Engineer: The target is a bacterial thioredoxin-like fold domain-containing protein.

Target sequence: MLLSDYSLNIRNEEYPKGNLSSQNILIEYGDYECPYSRLGYRYVQKFLKEEADLKFIFRHFPIKKKHPHAEMCAEAALCAGDQGKFWEMHDLMFADNQNLSRERLEEFAQELDLDRRKFHVDLDSHIFLSWVQQDFRSGVKNGVNDTPTFFMNETKYEGKLAYKELLAFITNHKLS

Starting minibinder: SKEERKRKVKELAAALLELLKREGQPDGIAQLKEMQEITPDPFDILSAMQVALFAMPDSSEEVKRRKEEFYATIAELQK

Folding the sequences together gives this model.
């Protein structure tokens, strides 16, 4: 069992997607600039369409040495989330994740009709950096060393990033 | 057009599979073929192609040039 500070349980402030009443929780630790995390994003979209009894949580694991904007993007998702647009910003960032920059994030904020002054100030002030760091530390503590890394009901997926293998893992680890 | 994009993505995927076979990249081959099998969505296929290219070593200048050409074409098809 994992310690509460690094728990795989959903925190109240997090943004679930899918069947919000489900006891079956898929957690992804991901990085918005990671090409593998983008493929994972495509897989998750399909999983949520195919698995009616699945709740999804995305946790931030920016690999700053490899991906210079990844931490800022994680903060930006949370800044958008504070304005009710977490998943919309998440989608925009993964749709073109090789061209992410501060300017691009401000364009996304405009596209989503966010309060752009609030978004700008919140991002500059790093008001959600501690959340990103908490996610990162929980990932490290739970054995995440690269992205994407998936957990289904607290069990880490150790296989390849392959659709059918991951879907079979998810299905086999559902609570009955 | 949407139909033209799907056709171009299918052709590009076939060309990339040939390069992946030549360069001994079985994981990239398997991943790309699996994606083609499970979805007609060209953006899913393009995402799998990007991963296969990213994972392929830059074994020669010719391979680096071929990868750059694939990346450029993928970027165009995503518009």
């Amino acid at each position: 069992m994992l310690l509460s500070d690094y728990s795989l349980n959903i925190r109240n402030e997090e943004y679930p997607k899918g069947n919000l009443s489900s006891q079956n929780i898929l957690i992804e630790y991901g990085d918005y600039e990671c090409p593998y995390s983008r493929l994972g994003y495509r897989y998750v979209q399909k999983f949520l369409k195919e698995e009616a009894d699945l709740k999804f949580i995305f946790r931030h694991f920016p690999i700053k040495k490899k991906h210079p904007h990844a931490e800022m993007c994680a903060e930006a998702a949370l800044c958008a989330g504070d304005q009710g647009k977490f998943w919309e910003m998440h989608d925009l960032m993964f749709a073109d994740n090789q061209n992410l920059s501060r300017e691009r994030l401000e364009e996304f904020a405009q596209e989503l009709d966010l309060d752009r002054r609030k978004f700008h100030v919140d991002l500059d002030s790093h008001i959600f950096l501690s959340w990103v760091q908490q996610d990162f530390r929980s990932g490290v503590k739970n054995g995440v060393n690269d992205t994407p890394t998936f957990f289904m009901n607290e069990t880490k997926y150790e296989g390849k990033l392959a659709y059918k293998e991951l879907l079979a893992f998810i299905t086999n680890h559902k609570l009955s | 057009s949407k139909e033209e994009r799907k056709r171009k993505v299918k052709e590009l995927a076939a060309a990339l599979l040939e390069l992946l076979k030549r360069e001994g990249q079985p994981d990239g081959i398997a991943q790309l073929k699996e994606m083609q099998e499970i979805t007609p969505d060209p953006f899913d296929i393009l995402s799998a192609m990007q991963v296969a290219l990213f994972a392929m070593p830059d074994s020669s200048e010719e391979v680096k040039r071929r990868k750059e050409e694939f990346y450029a074409t993928i970027a165009e098809l995503q518009k």

Analyst: All structures and outcomes here come from computation, not experiment.

Engineer: The first variant changes the binder's glutamate 37 to arginine and phenylalanine 43 to valine. Glu37, on helix 2, forms a salt bridge with target Lys164; Phe43, on helix 3, grazes target Arg42. Is it predicted to bind less well?

Analyst: Yes, much weaker binding is predicted, with no reliable pose. Arginine would probably repel Lys164, though the valine may contribute. The starting design remains the current lead.

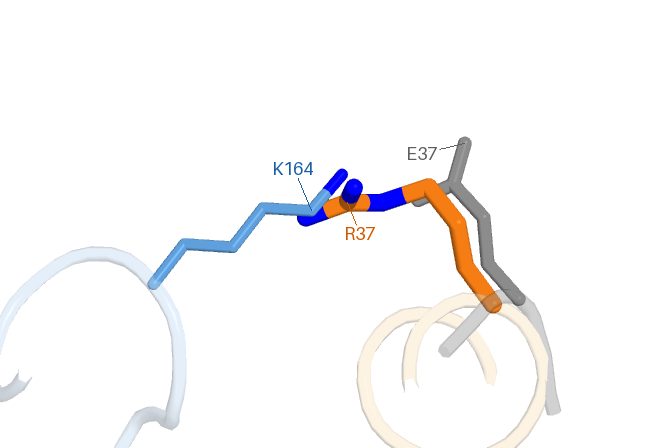
Glutamate 37 to arginine near target Lys164, overlaid on the earlier pose, with the old side chain gray, the new orange and target residues blue. Throughout, dashed lines are the polar contacts of just the one model drawn; the text counts only contacts that most of the models share.

Engineer: What would you expect from isoleucine 38 to leucine with alanine 48 to arginine? Ile38 rests against target Tyr163, and Ala48 brushes target Leu39.

Analyst: Weaker binding is expected, with no dependable placement. A long, charged arginine may fit poorly beside Leu39, or leucine's different branching may disturb packing.

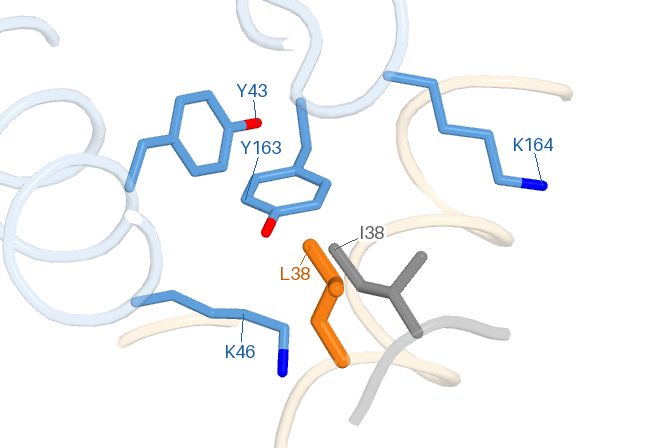
Isoleucine 38 to leucine, with target Tyr43, Lys46, Tyr163 and Lys164.

Engineer: Glu34 lies against target Tyr163 and Lys164 and hydrogen-bonds to their backbone, while Met35 contacts target Tyr43. True or false: glutamate 34 to glutamine with methionine 35 to histidine strengthens predicted binding.

Analyst: False; predicted binding is far weaker, and the pose is uncertain. Neutral glutamine may hold the backbone less firmly, and histidine may replace methionine's flexible, nonpolar surface poorly.

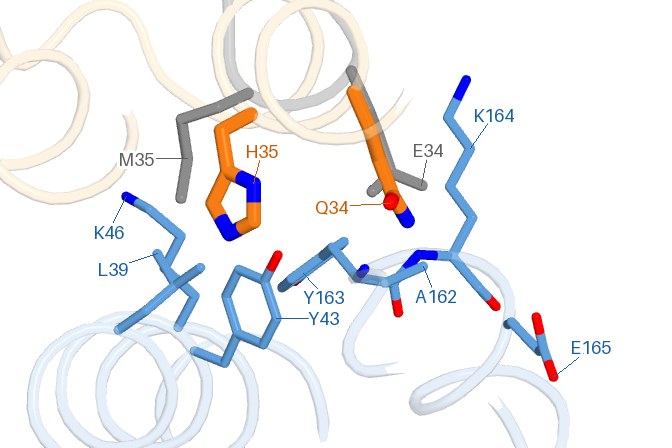
Glutamate 34 to glutamine and methionine 35 to histidine, overlaid on the earlier pose near target Tyr43, Tyr163 and Lys164.

Engineer: On helix 3, Ser47 skims target Arg38, Leu39 and Arg42, and Phe54 sits against target Pro35 and Tyr36. Is the variant with serine 47 to alanine and phenylalanine 54 to tyrosine expected to bind less well?

Analyst: No, much better binding is predicted, making this the current lead. Ala47 settles against Leu39, and Tyr54 keeps both ring contacts. Elsewhere, binder Gln50 meets target Gln98, and binder Gln78 hydrogen-bonds to target Arg38. Alanine plausibly suits the helix and its nonpolar neighbour, but either change could be responsible.

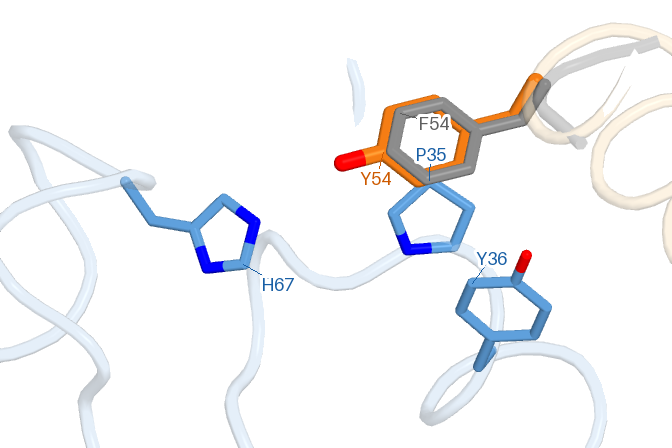
Phenylalanine 54 to tyrosine, with target Pro35, Tyr36 and His67.

Engineer: What about glutamate 34 to glutamine, now with aspartate 41 to methionine? Glu34 holds the target's Tyr163 and Lys164 backbone, and loop residue Asp41 pairs with target Arg42.

Analyst: Much weaker binding is expected. Gln34 keeps the hydrogen bonds but stops packing against Tyr163. Met41 finds no lasting partner, and binder Thr39 loses its hydrogen bond to target Lys46. Removing two negative charges probably hurts against this basic surface.

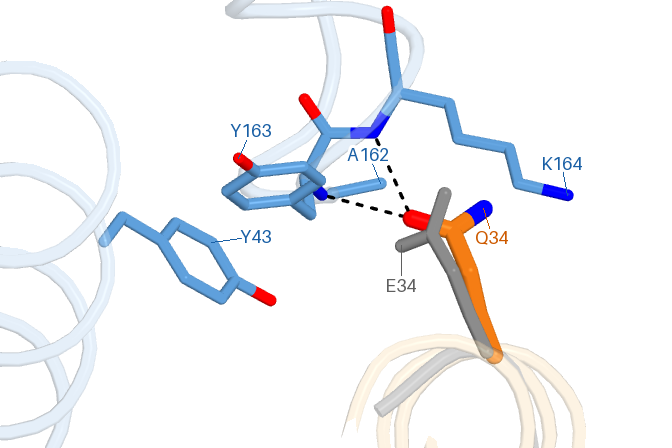
Glutamate 34 to glutamine, with target Tyr43, Ala162, Tyr163 and Lys164.

Engineer: On helix 2, Pro26 has no regular target contact, while Gln31 touches target Leu39 and hydrogen-bonds to the backbone of target Leu161. True or false: proline 26 to lysine with glutamine 31 to isoleucine strengthens modelled binding.

Analyst: True, predicted binding improves, and this becomes the current lead. Lys26 stays clear of the target, Ile31 only brushes the two leucines, and binder Gln50 leaves target Gln98. These contacts don't explain the gain; replacing proline might steady the helix.

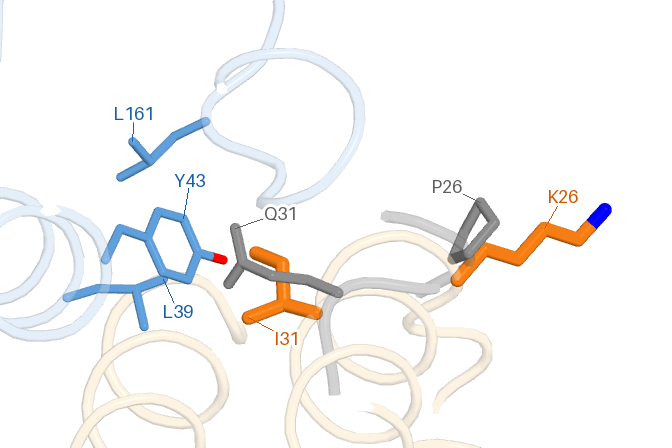
Glutamine 31 to isoleucine and proline 26 to lysine, with target Leu39, Tyr43 and Leu161.

Engineer: Val51 nestles against target Pro35, Tyr36 and Leu39. Gln78, on helix 4, hydrogen-bonds to target Arg38 and Asp96. Is weaker binding predicted for valine 51 to alanine with glutamine 78 to arginine?

Analyst: Yes, it is predicted to be far weaker. Ala51 no longer reaches Pro35. Arg78 hydrogen-bonds to the backbone of target Ala95 but brings positive charge close to Arg38. Repulsion and thinner packing probably outweigh a new salt bridge between binder Asp27 and target Lys160.

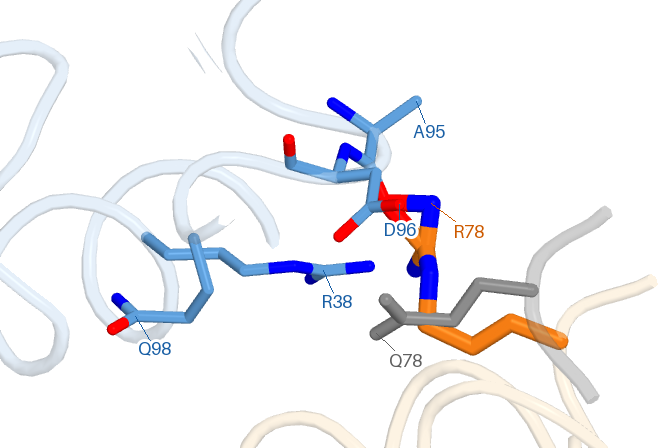
Glutamine 78 to arginine, with target Arg38, Ala95, Asp96 and Gln98.

Engineer: What would you expect from valine 51 to leucine with alanine 55 to glutamate? Val51 covers that same patch, and Ala55 just reaches target Tyr36.

Analyst: Expect a large drop in predicted binding. Leu51 keeps valine's partners and Glu55 hydrogen-bonds to Tyr36, while binder Gln50 trades target Pro35 for Arg38 and Gln98. The larger side chains may crowd a snug site.

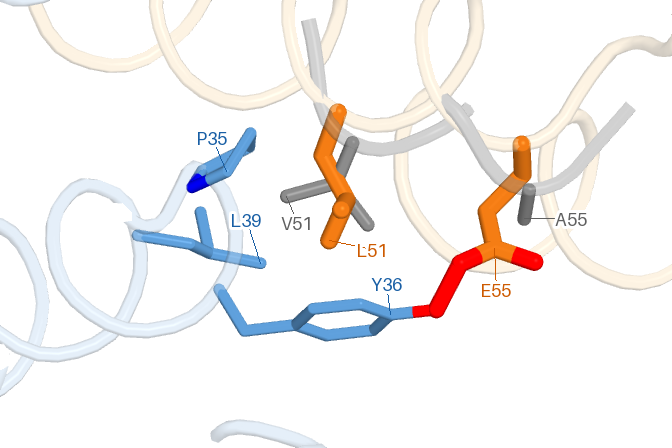
Valine 51 to leucine and alanine 55 to glutamate, with target Pro35, Tyr36 and Leu39.

Engineer: Ile31 lightly touches target Leu39 and Leu161, and Tyr54 leans on target Pro35 and Tyr36. True or false: isoleucine 31 to leucine with tyrosine 54 to phenylalanine strengthens predicted binding.

Analyst: False; computed binding is much weaker. Leu31 packs against Leu39, but Phe54 loses Pro35, and binder Asp44 swaps its salt bridge with target Lys46 for one with Arg38. Tyrosine may help seat helix 3, though the leucine could also be responsible.

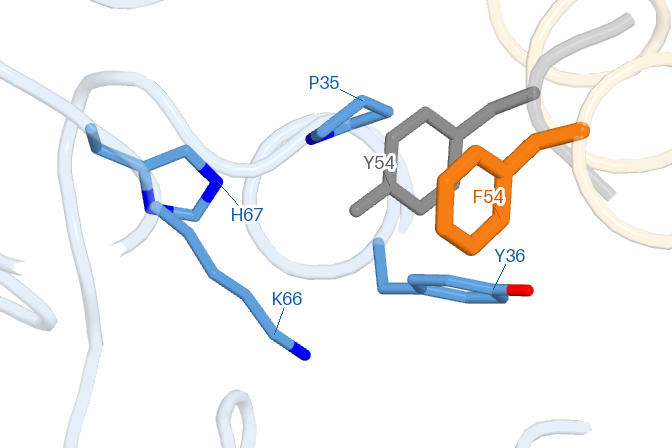
Tyrosine 54 to phenylalanine, with target Pro35, Tyr36, Lys66 and His67.

Engineer: Is the variant with glutamate 34 to lysine and tyrosine 71 to phenylalanine expected to bind less well? Glu34 bonds to the target's Tyr163 and Lys164 backbone; Tyr71, on helix 4, grazes target Gln98.

Analyst: Yes, far weaker binding is predicted. Lys34 still touches Tyr163, but the hydrogen bonds vanish and Phe71 loses contact. The binder shifts, breaking its Asp44 salt bridge with target Lys46. Lysine cannot accept hydrogen bonds from backbone amides, which likely matters here.

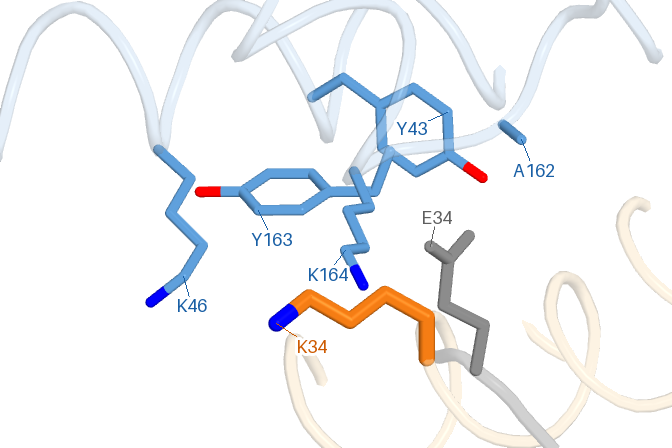
Glutamate 34 to lysine, with target Lys46, Tyr163 and Lys164.

Engineer: Loop residue Thr39 rests on target Lys46, and Ala47 now sits against target Arg38, Leu39 and Arg42. What would you expect from threonine 39 to tryptophan with alanine 47 to tyrosine?

Analyst: Much weaker binding is expected. Trp39 spreads across target Arg42, Tyr43, Lys46 and Tyr163, but Tyr47 loses Leu39. The salt bridges from binder Asp41 to Arg42 and Asp44 to Lys46 break. The bulky rings probably displace better interactions.

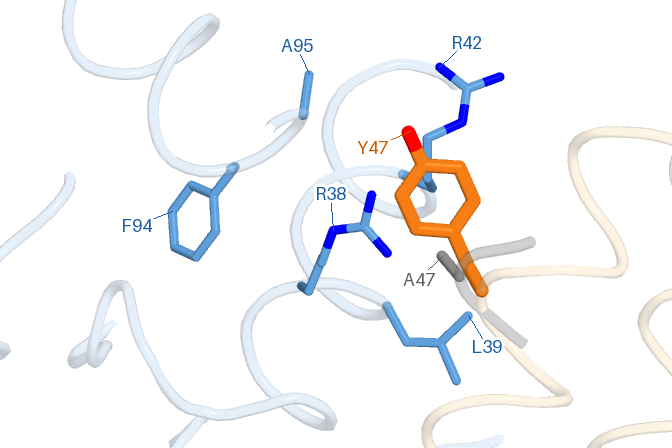
Alanine 47 to tyrosine, with target Arg38, Leu39 and Arg42.

Engineer: Binder Gln36 makes no sustained target contact, and Thr39 touches target Lys46. True or false: glutamine 36 to leucine with threonine 39 to serine strengthens computed binding.

Analyst: True, modelled binding improves, so this is now the current lead. Leu36 remains off the target, and Ser39 only skims Lys46. Nothing new at the interface accounts for it; perhaps the end of helix 2 and its loop settle better.

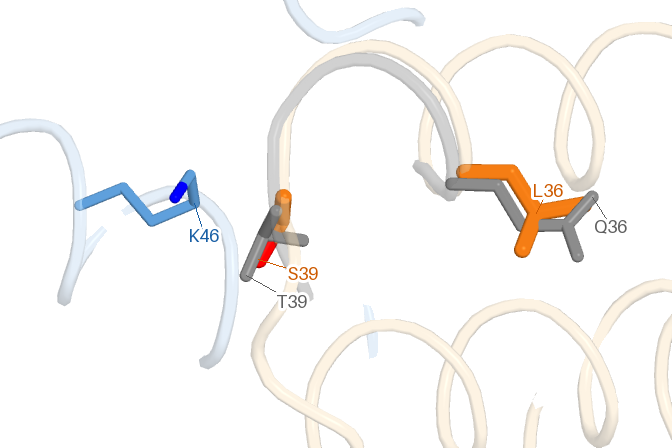
Threonine 39 to serine and glutamine 36 to leucine, with target Lys46.

Engineer: Gln50 touches target Pro35 and hydrogen-bonds to target Arg38 and Asn97, while Tyr71 brushes target Gln98. Is weaker binding expected from glutamine 50 to glutamate with tyrosine 71 to phenylalanine?

Analyst: Yes, weaker binding is predicted. Glu50 forms a salt bridge with Arg38 but gives up Pro35 and Asn97, and Phe71 loses contact. Binder Gln78 also loses its hydrogen bonds to target Arg38 and Asp96. The charge pair seems poor compensation for that network.

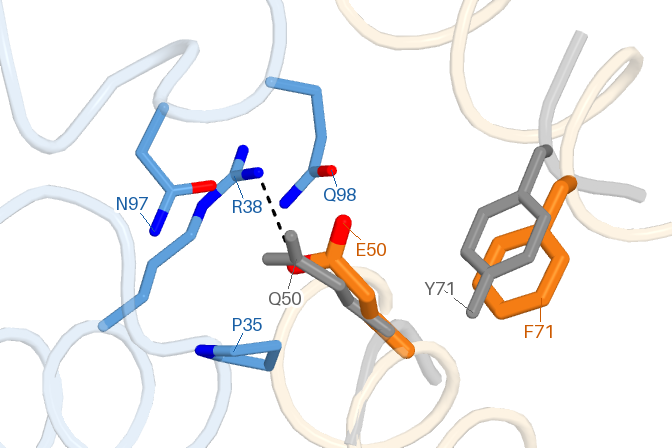
Glutamine 50 to glutamate and tyrosine 71 to phenylalanine, with target Pro35, Arg38, Asn97 and Gln98.

Engineer: What would you expect from glutamate 34 to aspartate with glutamate 37 to phenylalanine? Glu34 grips the target's Tyr163 and Lys164 backbone, and Glu37 pairs with that lysine's charge.

Analyst: Far weaker binding is expected, without a trustworthy pose. Aspartate keeps the charge but may be too short, and phenylalanine cannot form a salt bridge.

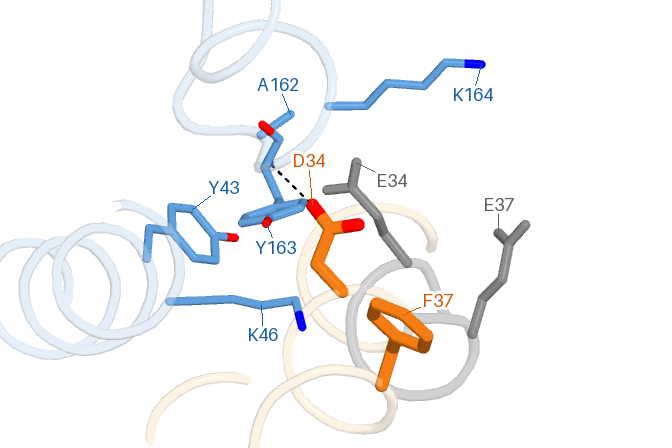
Glutamate 34 to aspartate and glutamate 37 to phenylalanine, with target Lys46, Tyr163 and Lys164.

Engineer: Phe43 grazes target Arg42, and Gln78 links target Arg38 and Asp96. True or false: phenylalanine 43 to tryptophan with glutamine 78 to phenylalanine strengthens modelled binding.

Analyst: False; predicted binding falls sharply, and no convincing complex emerges. Phe78 cannot supply glutamine's hydrogen bonds, and the larger Trp43 may fit badly.

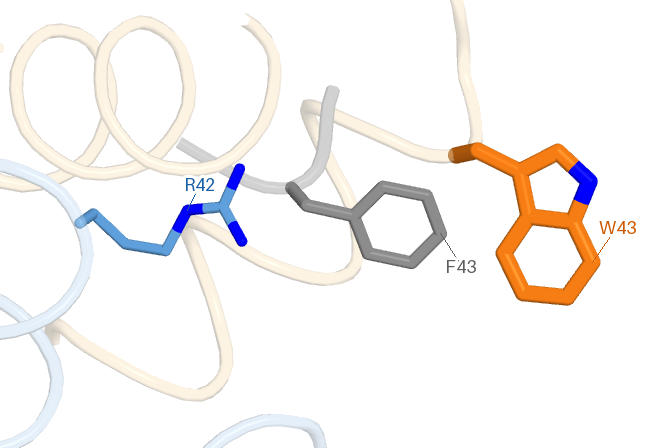
Phenylalanine 43 to tryptophan near target Arg42, overlaid on the earlier pose.

Engineer: Asp44 forms salt bridges with target Arg42 and Lys46, and Tyr54 covers target Pro35 and Tyr36. Is the variant with aspartate 44 to glutamine and tyrosine 54 to arginine expected to bind less well?

Analyst: Yes, much weaker binding is predicted, with the placement unresolved. Losing both the negative charge and the aromatic ring probably loosens helix 3 at two points.

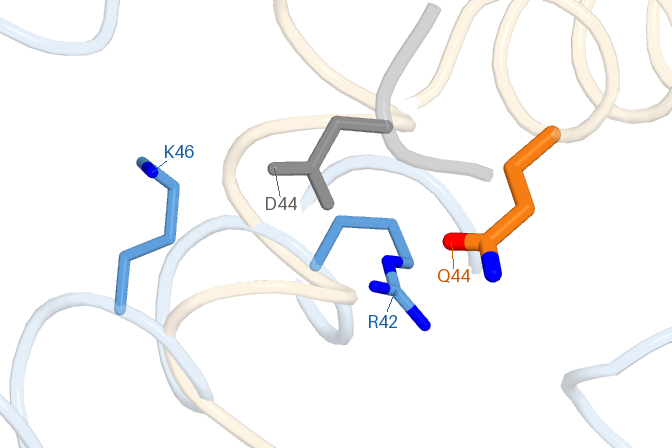
Aspartate 44 to glutamine near target Arg42 and Lys46, overlaid on the earlier pose.

Engineer: What would you expect from alanine 48 to asparagine with alanine 55 to leucine? These alanines lightly touch target Leu39 and Tyr36, respectively.

Analyst: Far weaker binding is expected, with no reliable pose. Every variant that enlarges either alanine fares worse, suggesting little spare room, although none tests one alone.

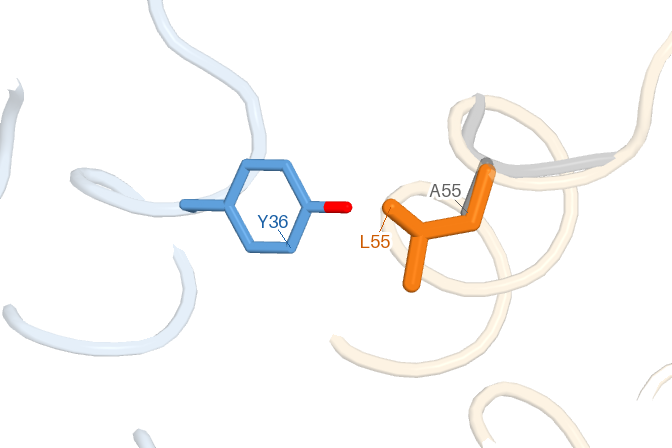
Alanine 55 to leucine near target Tyr36, overlaid on the earlier pose.

Engineer: Gln50 bonds to target Arg38 and Asn97, and Tyr54 lies against target Pro35 and Tyr36. True or false: glutamine 50 to asparagine with tyrosine 54 to phenylalanine strengthens predicted binding.

Analyst: False; computed binding is much weaker, and the pose is doubtful. Asparagine may fall short of glutamine's partners. Both variants restoring Phe54 do badly, which hints that tyrosine's hydroxyl matters without proving it.

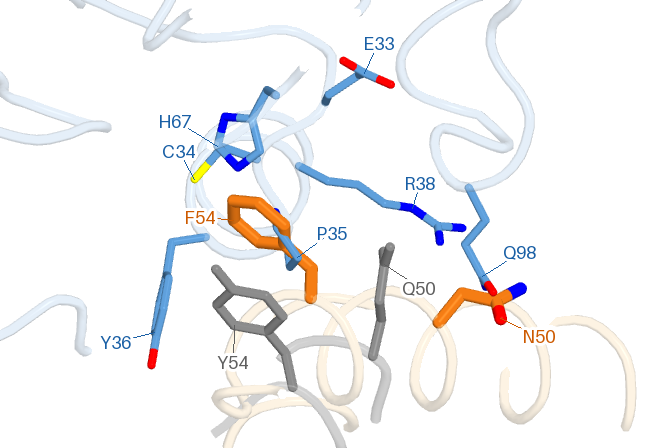
Tyrosine 54 to phenylalanine and glutamine 50 to asparagine, overlaid on the earlier pose near target Pro35, Tyr36 and Arg38.

Engineer: Which design comes out best overall?

Analyst: The current lead, carrying Lys26, Ile31, Leu36, Ser39, Ala47 and Tyr54. It has a confidently modelled interface and is predicted to bind far better than the starting design.

Final sequence: SKEERKRKVKELAAALLELLKREGQKDGIAILKEMLEISPDPFDILAAMQVALYAMPDSSEEVKRRKEEFYATIAELQK

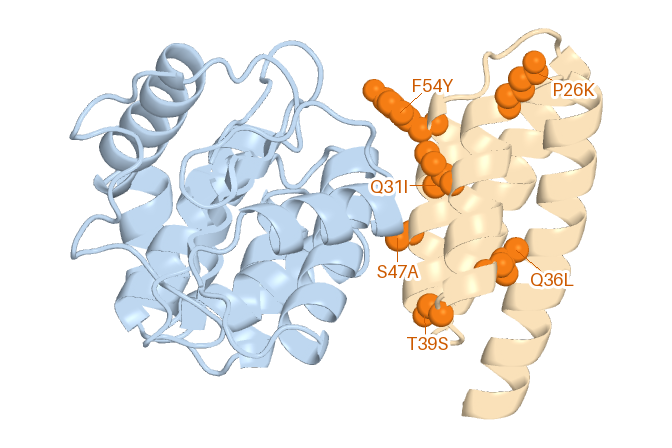
The final complex, with the target pale blue, the binder pale orange and side chains differing from the start as orange spheres.

Engineer: What does this target want from a binder?

Analyst: The predictions favor acidic side chains facing its basic surface: Glu34 at the target's Tyr163 and Lys164 backbone, Glu37 at Lys164, Asp41 at Arg42, and Asp44 at Arg42 and Lys46.

They also favor closely fitted packing. Binder Met35 meets target Tyr43, and Ile38 meets Lys46 and Tyr163. Small Ala47, branched Val51 and aromatic Tyr54 cover the target's Pro35, Tyr36 and Leu39 patch. Neutral Gln50 and Gln78 hydrogen-bond around target Arg38, Asp96 and Asn97.

Since the changes come in pairs, individual effects remain inferences. Still, the predictions argue against neutralizing or reversing those acidic charges, shortening Glu34 or Gln50, charging either glutamine, resizing Val51, or adding bulk at binder positions 39, 47, 48 and 55.